Mutating a nanobody against a DUF3768 domain-containing protein

The target is a DUF3768 domain-containing protein from Pseudomonadota: MGFDDEVDAARRRLEAALAVKDEPFDDLAALQALLPRIQAKIQSRRLTFQLGGDDDETSIEIVHVERDEALGFIFADDGEYVFESNHEEFFDDFVDEDADSFTLRLYETLRSDLPKYEVETKG

The starting nanobody, numbered sequentially along its chain, is: QVQLVESGGGLVQAGGSLRLSCAASGFTFNVWRMEWYRQAPGKEREGVASIRKLGHGTRYADSVKGRFTISRDNAKNTVYLQMNSLKPEDTAVYYCNVSYMISLSSREDYWGQGTQVTVSA

Modelled complex:
Amino acid sequence: MGFDDEVDAARRRLEAALAVKDEPFDDLAALQALLPRIQAKIQSRRLTFQLGGDDDETSIEIVHVERDEALGFIFADDGEYVFESNHEEFFDDFVDEDADSFTLRLYETLRSDLPKYEVETKG
Amino acid sequence: QVQLVESGGGLVQAGGSLRLSCAASGFTFNVWRMEWYRQAPGKEREGVASIRKLGHGTRYADSVKGRFTISRDNAKNTVYLQMNSLKPEDTAVYYCNVSYMISLSSREDYWGQGTQVTVSA
């Protein structure tokens, strides 16, 4: 293999490595994958989880069925999952980069704090 | 009631900088998003930048990326827009907007009165 052929091959390998190495985090795909995990972990008559949002961004809405109220939102932000509460006096905000640990923490937060929300707001 | 008080506008030469502030009061509302919009004479109002309550999810119009930075001070419920490398085409009235959910299918927006930014050549 000649010198120029070796240079061309090395360039192609570098171009391929660069194309694979820095693929952007896809916030929508991350939320689409997260939603069924949450739905499977948190099966409840009190709560529904649904994709929503506006033209600029997508979130998973956490809906209290009887109150017809969003308790909070989940979004993906460049490799992190974020829960933002609508009721900080009952549900803490949190962030996690791992989908499984995020889902577990959401489960524990809702399981622990939902009864207080339901009693004290009587909505 | 949510009230928005905007400040920091003015006249600046091209290449200069300004920092806008929008202080929201009535913070007992859960505010989902704080945003900046602008409207130049004879044009429709356009989104400039937005930020969620935890400081995540910043978004920028393509025309201002790399030059403008939105930030938020949650203790003061105040959003800032740092505007660097200003151009004459940035001349507009800049509006602060905050929004929160009333229900699953609706949200309510609150708007400031606007602050004039004028960038001279």

All structures and outcomes here come from computation, and no affinity has been measured.

Once N30G in CDR1 and L104G and S105N in CDR3 are introduced, the nanobody becomes a tighter predicted binder. The starting design cannot be placed reliably on the target, but this variant can. The backbone of G104 hydrogen-bonds to target E61, while G30 and N105 only brush target S85 and G53. The glycines may let the loops settle, though no mutation is tested alone. This variant becomes the parent, the design on which further mutations are made.

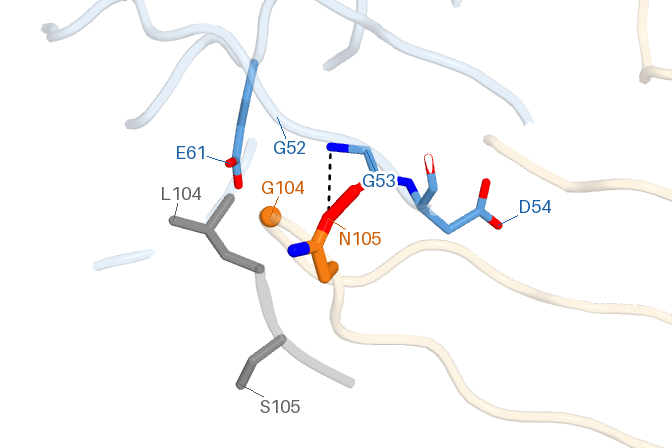
L104G and S105N near target G53 and E61, with the old binder laid onto the new pose; old side chains are gray, new ones orange and target residues blue. The close-ups each come from a single predicted structure, whose polar contacts are dashed; the text follows the consensus of the predictions, so the two can differ.

Computationally, the variant carrying Y100N and I102F in CDR3 compares very unfavorably with the parent, and its placement becomes uncertain. In the parent, Y100 has no lasting target contact and I102 only grazes target A70, F73 and N86. These contacts do not explain so large a loss; Y100 may instead support the loop's shape. The parent is kept.

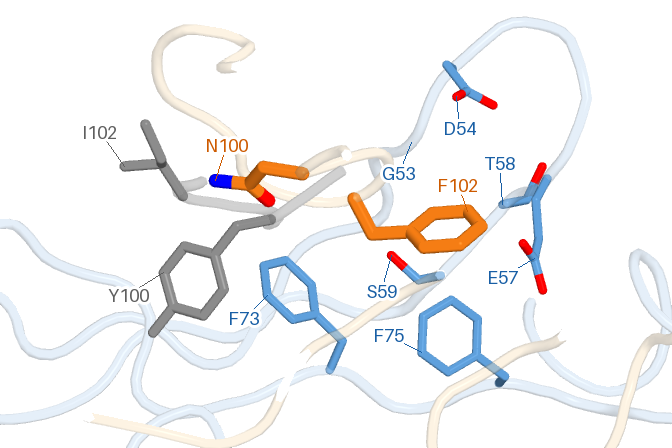
Y100N and I102F laid onto the parent's pose, near target E57, F73 and F75.

Modelling F29R in CDR1 with S103T in CDR3 suggests better binding. F29 only skims target E88, whereas R29 forms a salt bridge with target E89. T103 keeps the serine's light contacts with target E61, A70 and F73. A positive charge beside an acidic loop is the likelier source of the gain, and both mutations are carried forward.

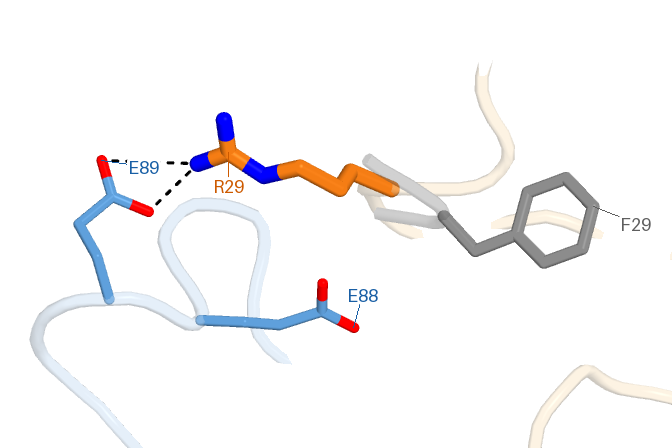
F29R beside target E88 and E89.

For R29F with G104R, the predicted change in binding is a decrease. F29 rests against target N86 and H87 but gives up the salt bridge to E89. R104 lies against target V63, without the glycine's backbone bond to E61. Binder R59 gains a salt bridge to target E57, but binder V31 loses its hold on target F75, E84 and N86. The parent stays.

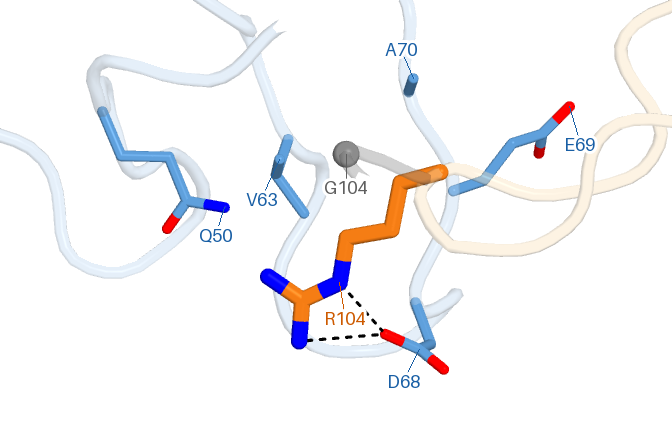
G104R near target Q50, V63 and D68, with the old binder laid onto the new pose.

With L54F in CDR2 and M101Y in CDR3, the nanobody is expected to bind far more weakly and has no dependable pose. In the parent, L54 lies against target D93 and M101 against target F73 and F75. Flexible methionine can mould itself to aromatic rings in a way that rigid tyrosine may not, but either mutation could be responsible. Neither is retained.

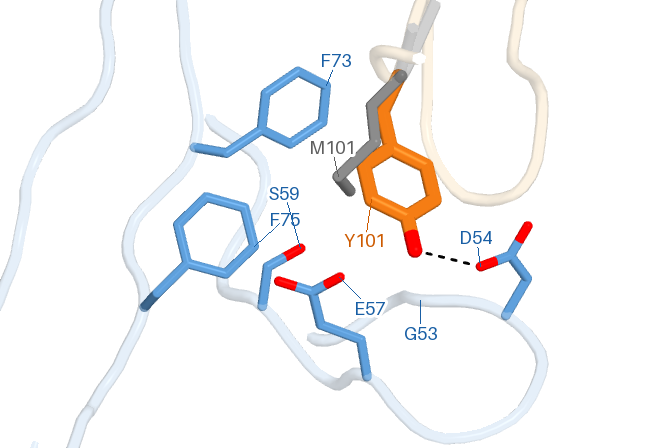
M101Y near target F73 and F75.

In the calculations, the variant with K53R in CDR2 and G104L binds less favorably than the parent. R53 preserves the lysine's salt bridges to target E88 and D93 and its hydrogen bond to the S85 backbone, but leans on E88 instead of E84. L104 keeps the backbone bond to target E61 and adds packing against G52, E61 and F73. The contacts give no clear reason for the decline, and the parent stands.

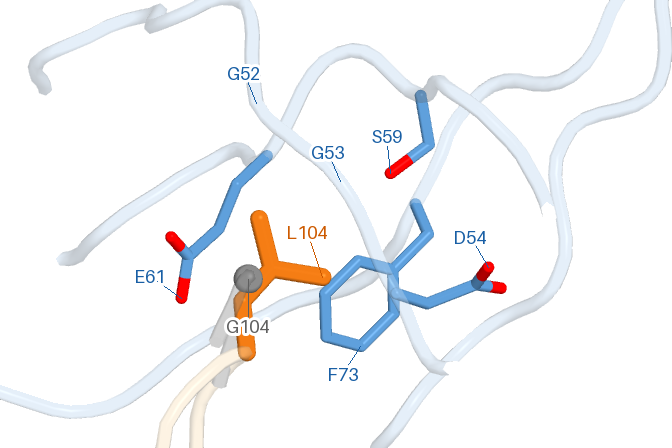
G104L near target G52, E61 and F73.

Modelling L54F with M101T suggests much poorer binding, again without a trustworthy pose. Threonine is short and polar, and probably cannot cover target F73 and F75 as methionine does. L54F is common to this variant and the one with M101Y, but both also remove the methionine, so the cause remains open. Both mutations are dropped.

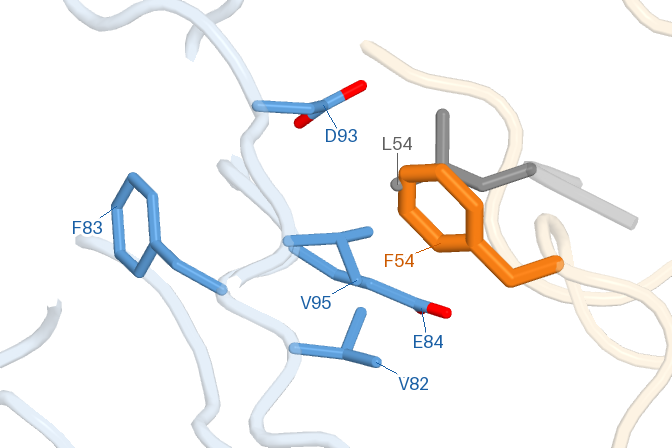
L54F near target V82, D93 and V95.

The computed effect of G30N with M101T is a decrease in binding. G30 lightly meets target S85, N86 and E88, and N30 only E88. T101 just reaches target F73 and leaves F75, while binder V31 loses its contacts with target F75, E84 and N86. This supports a need for a long nonpolar side chain at 101, although G30N may also disturb its neighbor V31. The parent is unchanged.

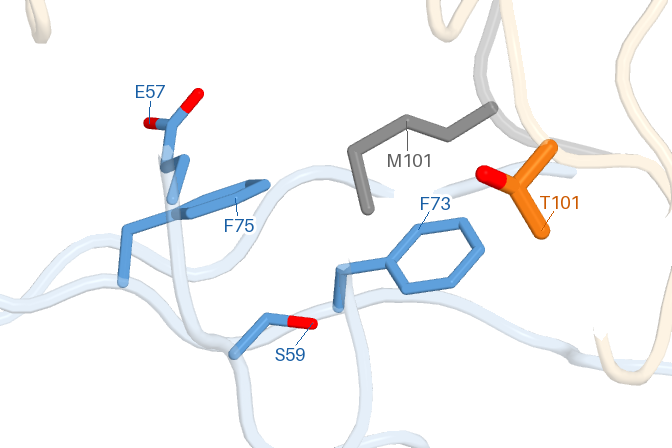
M101T near target F73 and F75.

Once I102V and T103D are introduced in CDR3, predicted binding weakens. Both positions lose their light contacts, including those with target A70 and F73, and binder V31 no longer rests against target N86. Valine has less reach than isoleucine, and aspartate may be repelled by target E61, which T103 approaches. The variant is set aside.

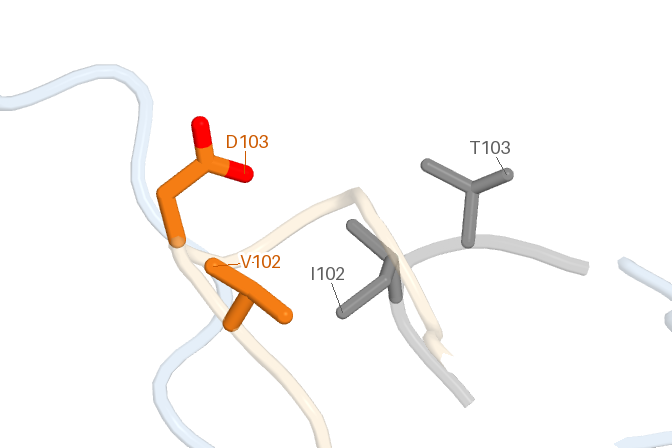
I102V and T103D, with the old binder laid onto the new pose and no target residue close enough to draw.

Computationally, the variant carrying R52P in CDR2 and R107G in CDR3 binds far less favorably than the parent and cannot be positioned with confidence. In the parent, R52 lies across target F75 and forms salt bridges with E57 and E84, while R107 pairs with target D54. Both positive charges are removed from an acidic surface, and proline may also distort CDR2. The parent is kept.

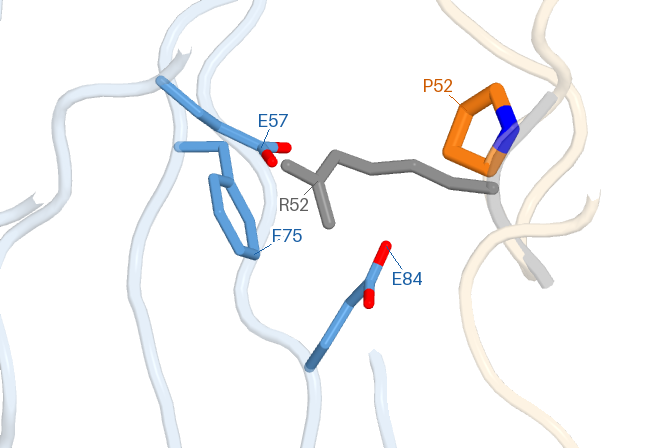
R52P laid onto the parent's pose, near target E57, F75 and E84.

Modelling R29F, G104R and the CDR3 mutation E108G together suggests poorer binding. The pose shifts: F29 gives up target E89 and grazes E69, and R104 trades the backbone bond to target E61 for hydrogen bonds to T48 and Q50. Position 108 has no persistent contact either way. Binder R33 gains a salt bridge to target D54, but binder V31 and M101 both leave target F75, and V31 also leaves E84. The new polar contacts apparently do not compensate, and the parent stays.

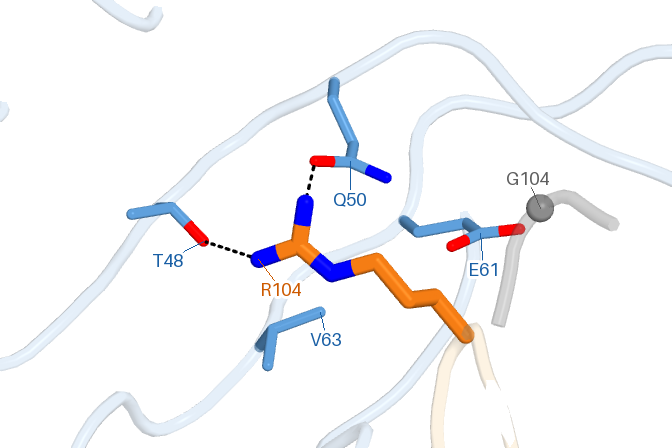
G104R near target T48 and Q50, with the old binder laid onto the new pose.

For L54Q with T103P, the predicted change is a decrease in binding. Q54 stays against target D93 and adds a hydrogen bond to it, P103 rests on target A70, and binder R52 gains a salt bridge to target D77. Binder V31 loses packing against target N86. The contacts alone hardly explain the result, though proline may constrain CDR3 unhelpfully. Neither mutation is kept.

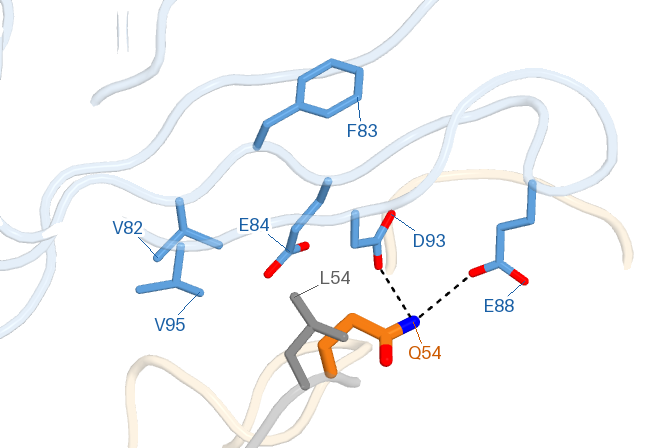
L54Q near target V82 and D93.

With I102Y and R107T in CDR3, the nanobody becomes a tighter binder in the prediction. Y102 touches the target as lightly as isoleucine did, now at E61, A70 and F73, and T107 abandons the salt bridge to target D54. The gains appear at other loop positions: T103 hydrogen-bonds to the backbone of target A70, and N105 to target S59 and the G53 backbone. The loop seems to seat better, and this variant becomes the parent. Since R107 proves dispensable here, R52P is the likelier cause of the earlier large loss.

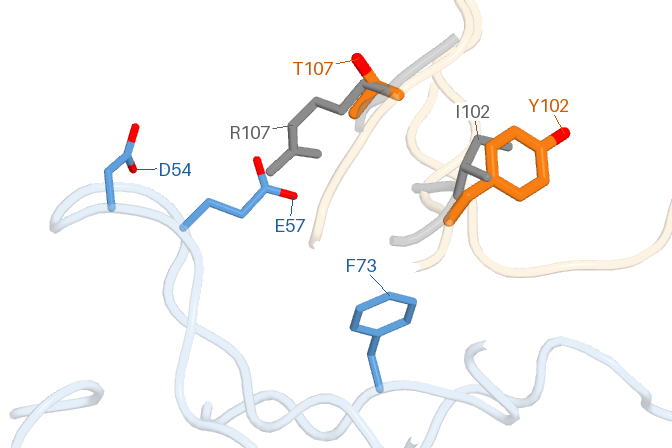
I102Y and R107T near target D54, E57 and F73.

The variant carrying V31S in CDR1 and Y102F is computed to bind more favorably than the parent. V31 lies against target F73, F75, E84 and N86. Serine keeps the F73 contact and the backbone bond to N86, and its hydroxyl can offer what valine cannot, a hydrogen bond to E84. F102 remains peripheral, while binder L54 gains contact with target V82. The serine's bond is a plausible source of the gain, and both mutations are carried forward.

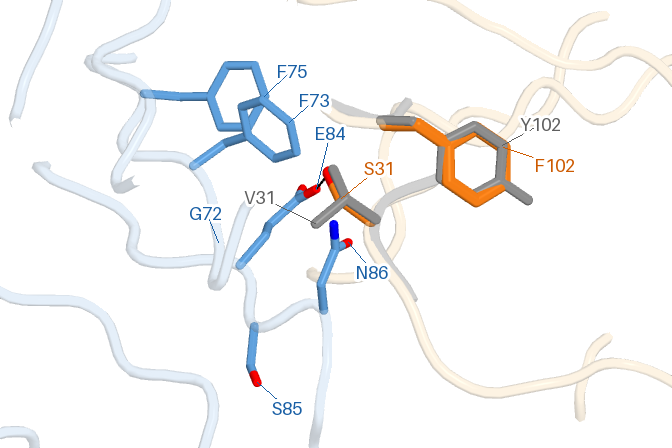
V31S and Y102F near target F73, E84 and N86.

Modelling R29F, L54I and F102G suggests poorer binding. F29 keeps contact with target E88 but loses the salt bridge to E89, and G102 keeps the phenylalanine's faint contacts. I54 extends its packing from target V82 and D93 to F94 and V95. Meanwhile binder H56 leaves target D77 and V82 and makes a backbone bond to E80, and binder G57 loses its backbone bond to target D77. Extra packing at 54 may come at the expense of the rest of CDR2. The parent stands.

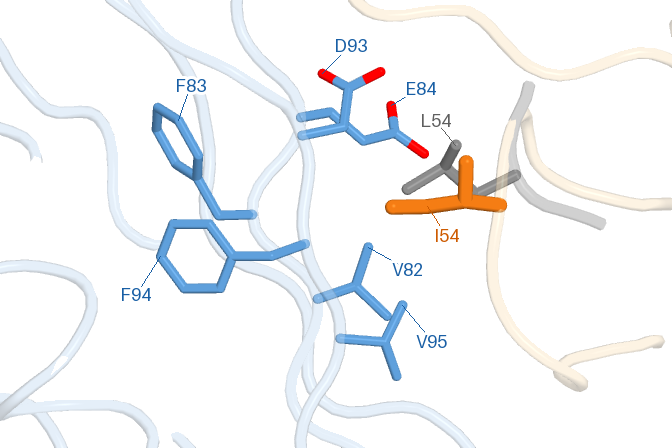
L54I near target V82, D93, F94 and V95.

The predicted effect of R52L, L54R and F102L is a large decrease in binding, with no reliable pose. Leucine at 52 cannot form the salt bridges to target E57 and E84, and arginine at 54 puts a charge where leucine meets target V82 and D93. Position 102 had only glancing contacts. This second replacement of R52 points to its importance, though neither isolates it. The variant is discarded.

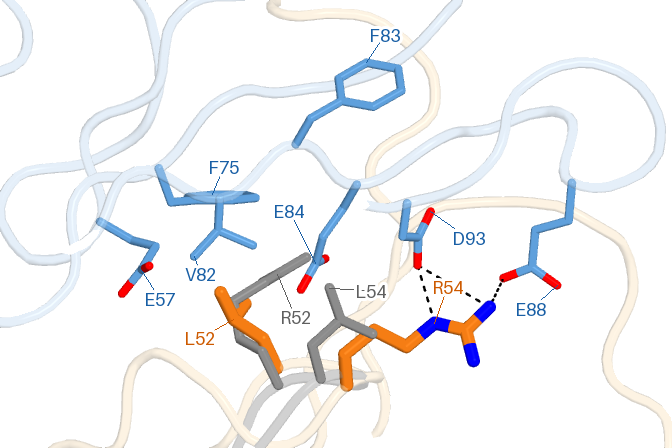
R52L and L54R near target E57, F75, V82 and E84.

Once T103R and G104H are introduced, the nanobody is predicted to bind more tightly. R103 gives up the threonine's hydrogen bond to the backbone of target A70, but lies along E61, V63 and A70 and forms salt bridges with E61 and D68. H104 keeps the backbone bond to target E61, fits against G52, G53 and F73, and hydrogen-bonds to both the side chain and backbone of S59. These gains appear to outweigh the loss of binder R29's salt bridge to target E89 and of binder N105's packing against target G52 and G53. This variant becomes the parent.

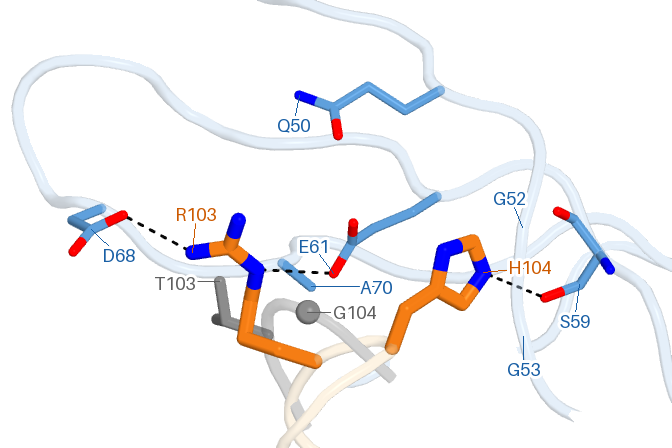
T103R and G104H near target S59, E61, D68 and A70.

Computationally, the variant carrying G30L and L54F compares unfavorably with the parent. L30 loses the glycine's backbone bond to target E88 and only skims S85 and N86. F54 adds target F94 and V95 to the leucine's contacts, but binder M101 loses target F75. A pose survives, so phenylalanine at 54 does not always prevent docking. The parent is kept.

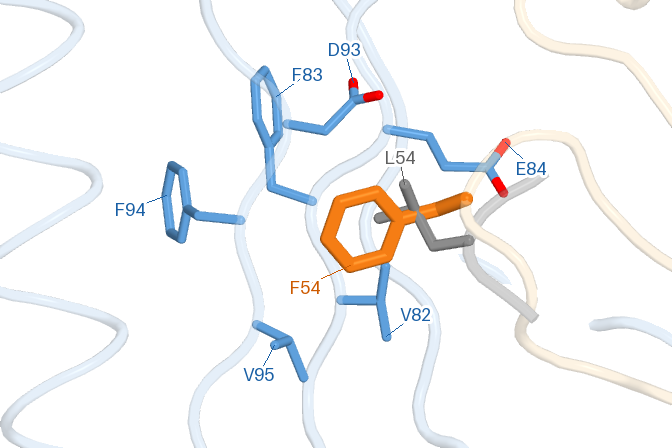
L54F near target V82, D93, F94 and V95.

The best design overall is the variant that introduced T103R and G104H, which has a confidently modelled interface and far better predicted binding than the start. It differs from the start by F29R, N30G, V31S, I102F, S103R, L104H, S105N and R107T.

Its sequence is: QVQLVESGGGLVQAGGSLRLSCAASGFTRGSWRMEWYRQAPGKEREGVASIRKLGHGTRYADSVKGRFTISRDNAKNTVYLQMNSLKPEDTAVYYCNVSYMFRHNSTEDYWGQGTQVTVSA

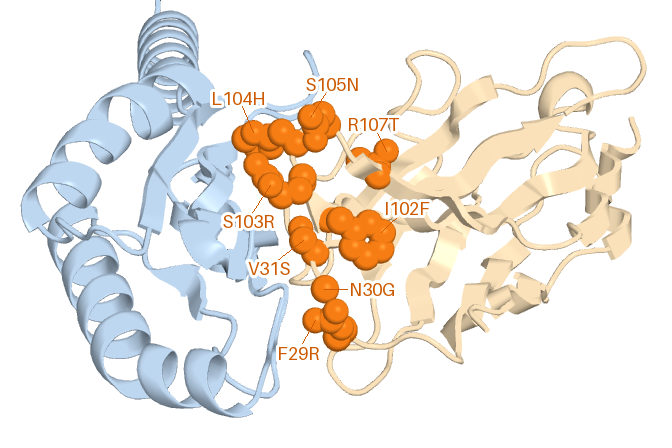
The final complex, with the target pale blue, the binder pale orange and side chains that differ from the start as orange spheres.

For this target, the predictions favor positive charges on the acidic residues surrounding the aromatic pair F73 and F75. Binder R52 pairs with target E57 and E84, K53 with E88 and D93, R103 with E61 and D68, R33 with E57, and R59 with D56. The aromatic pair itself is best met by a long, flexible, nonpolar side chain, binder M101.

Around this core, the predictions favor glycine at binder position 30 and a small hydrogen-bonding serine at 31, facing target E84 to E88, with arginine at 29. Leucine at 54 suits target V82 and D93, alongside binder H56 and G57 at target D77. At 104, histidine combines packing with hydrogen bonds to target S59 and E61. Position 102 is peripheral and accepts an aromatic ring.

The predictions disfavor variants that replace binder R52, M101, G30 or L54, restore phenylalanine at 29, put aspartate or proline at 103, or put arginine at 104. Because mutations always came in groups, these are tendencies rather than single-residue effects. Added contacts are no guarantee of better predicted binding, particularly when the binder loses its hold on target F75 or the E84 to N86 segment.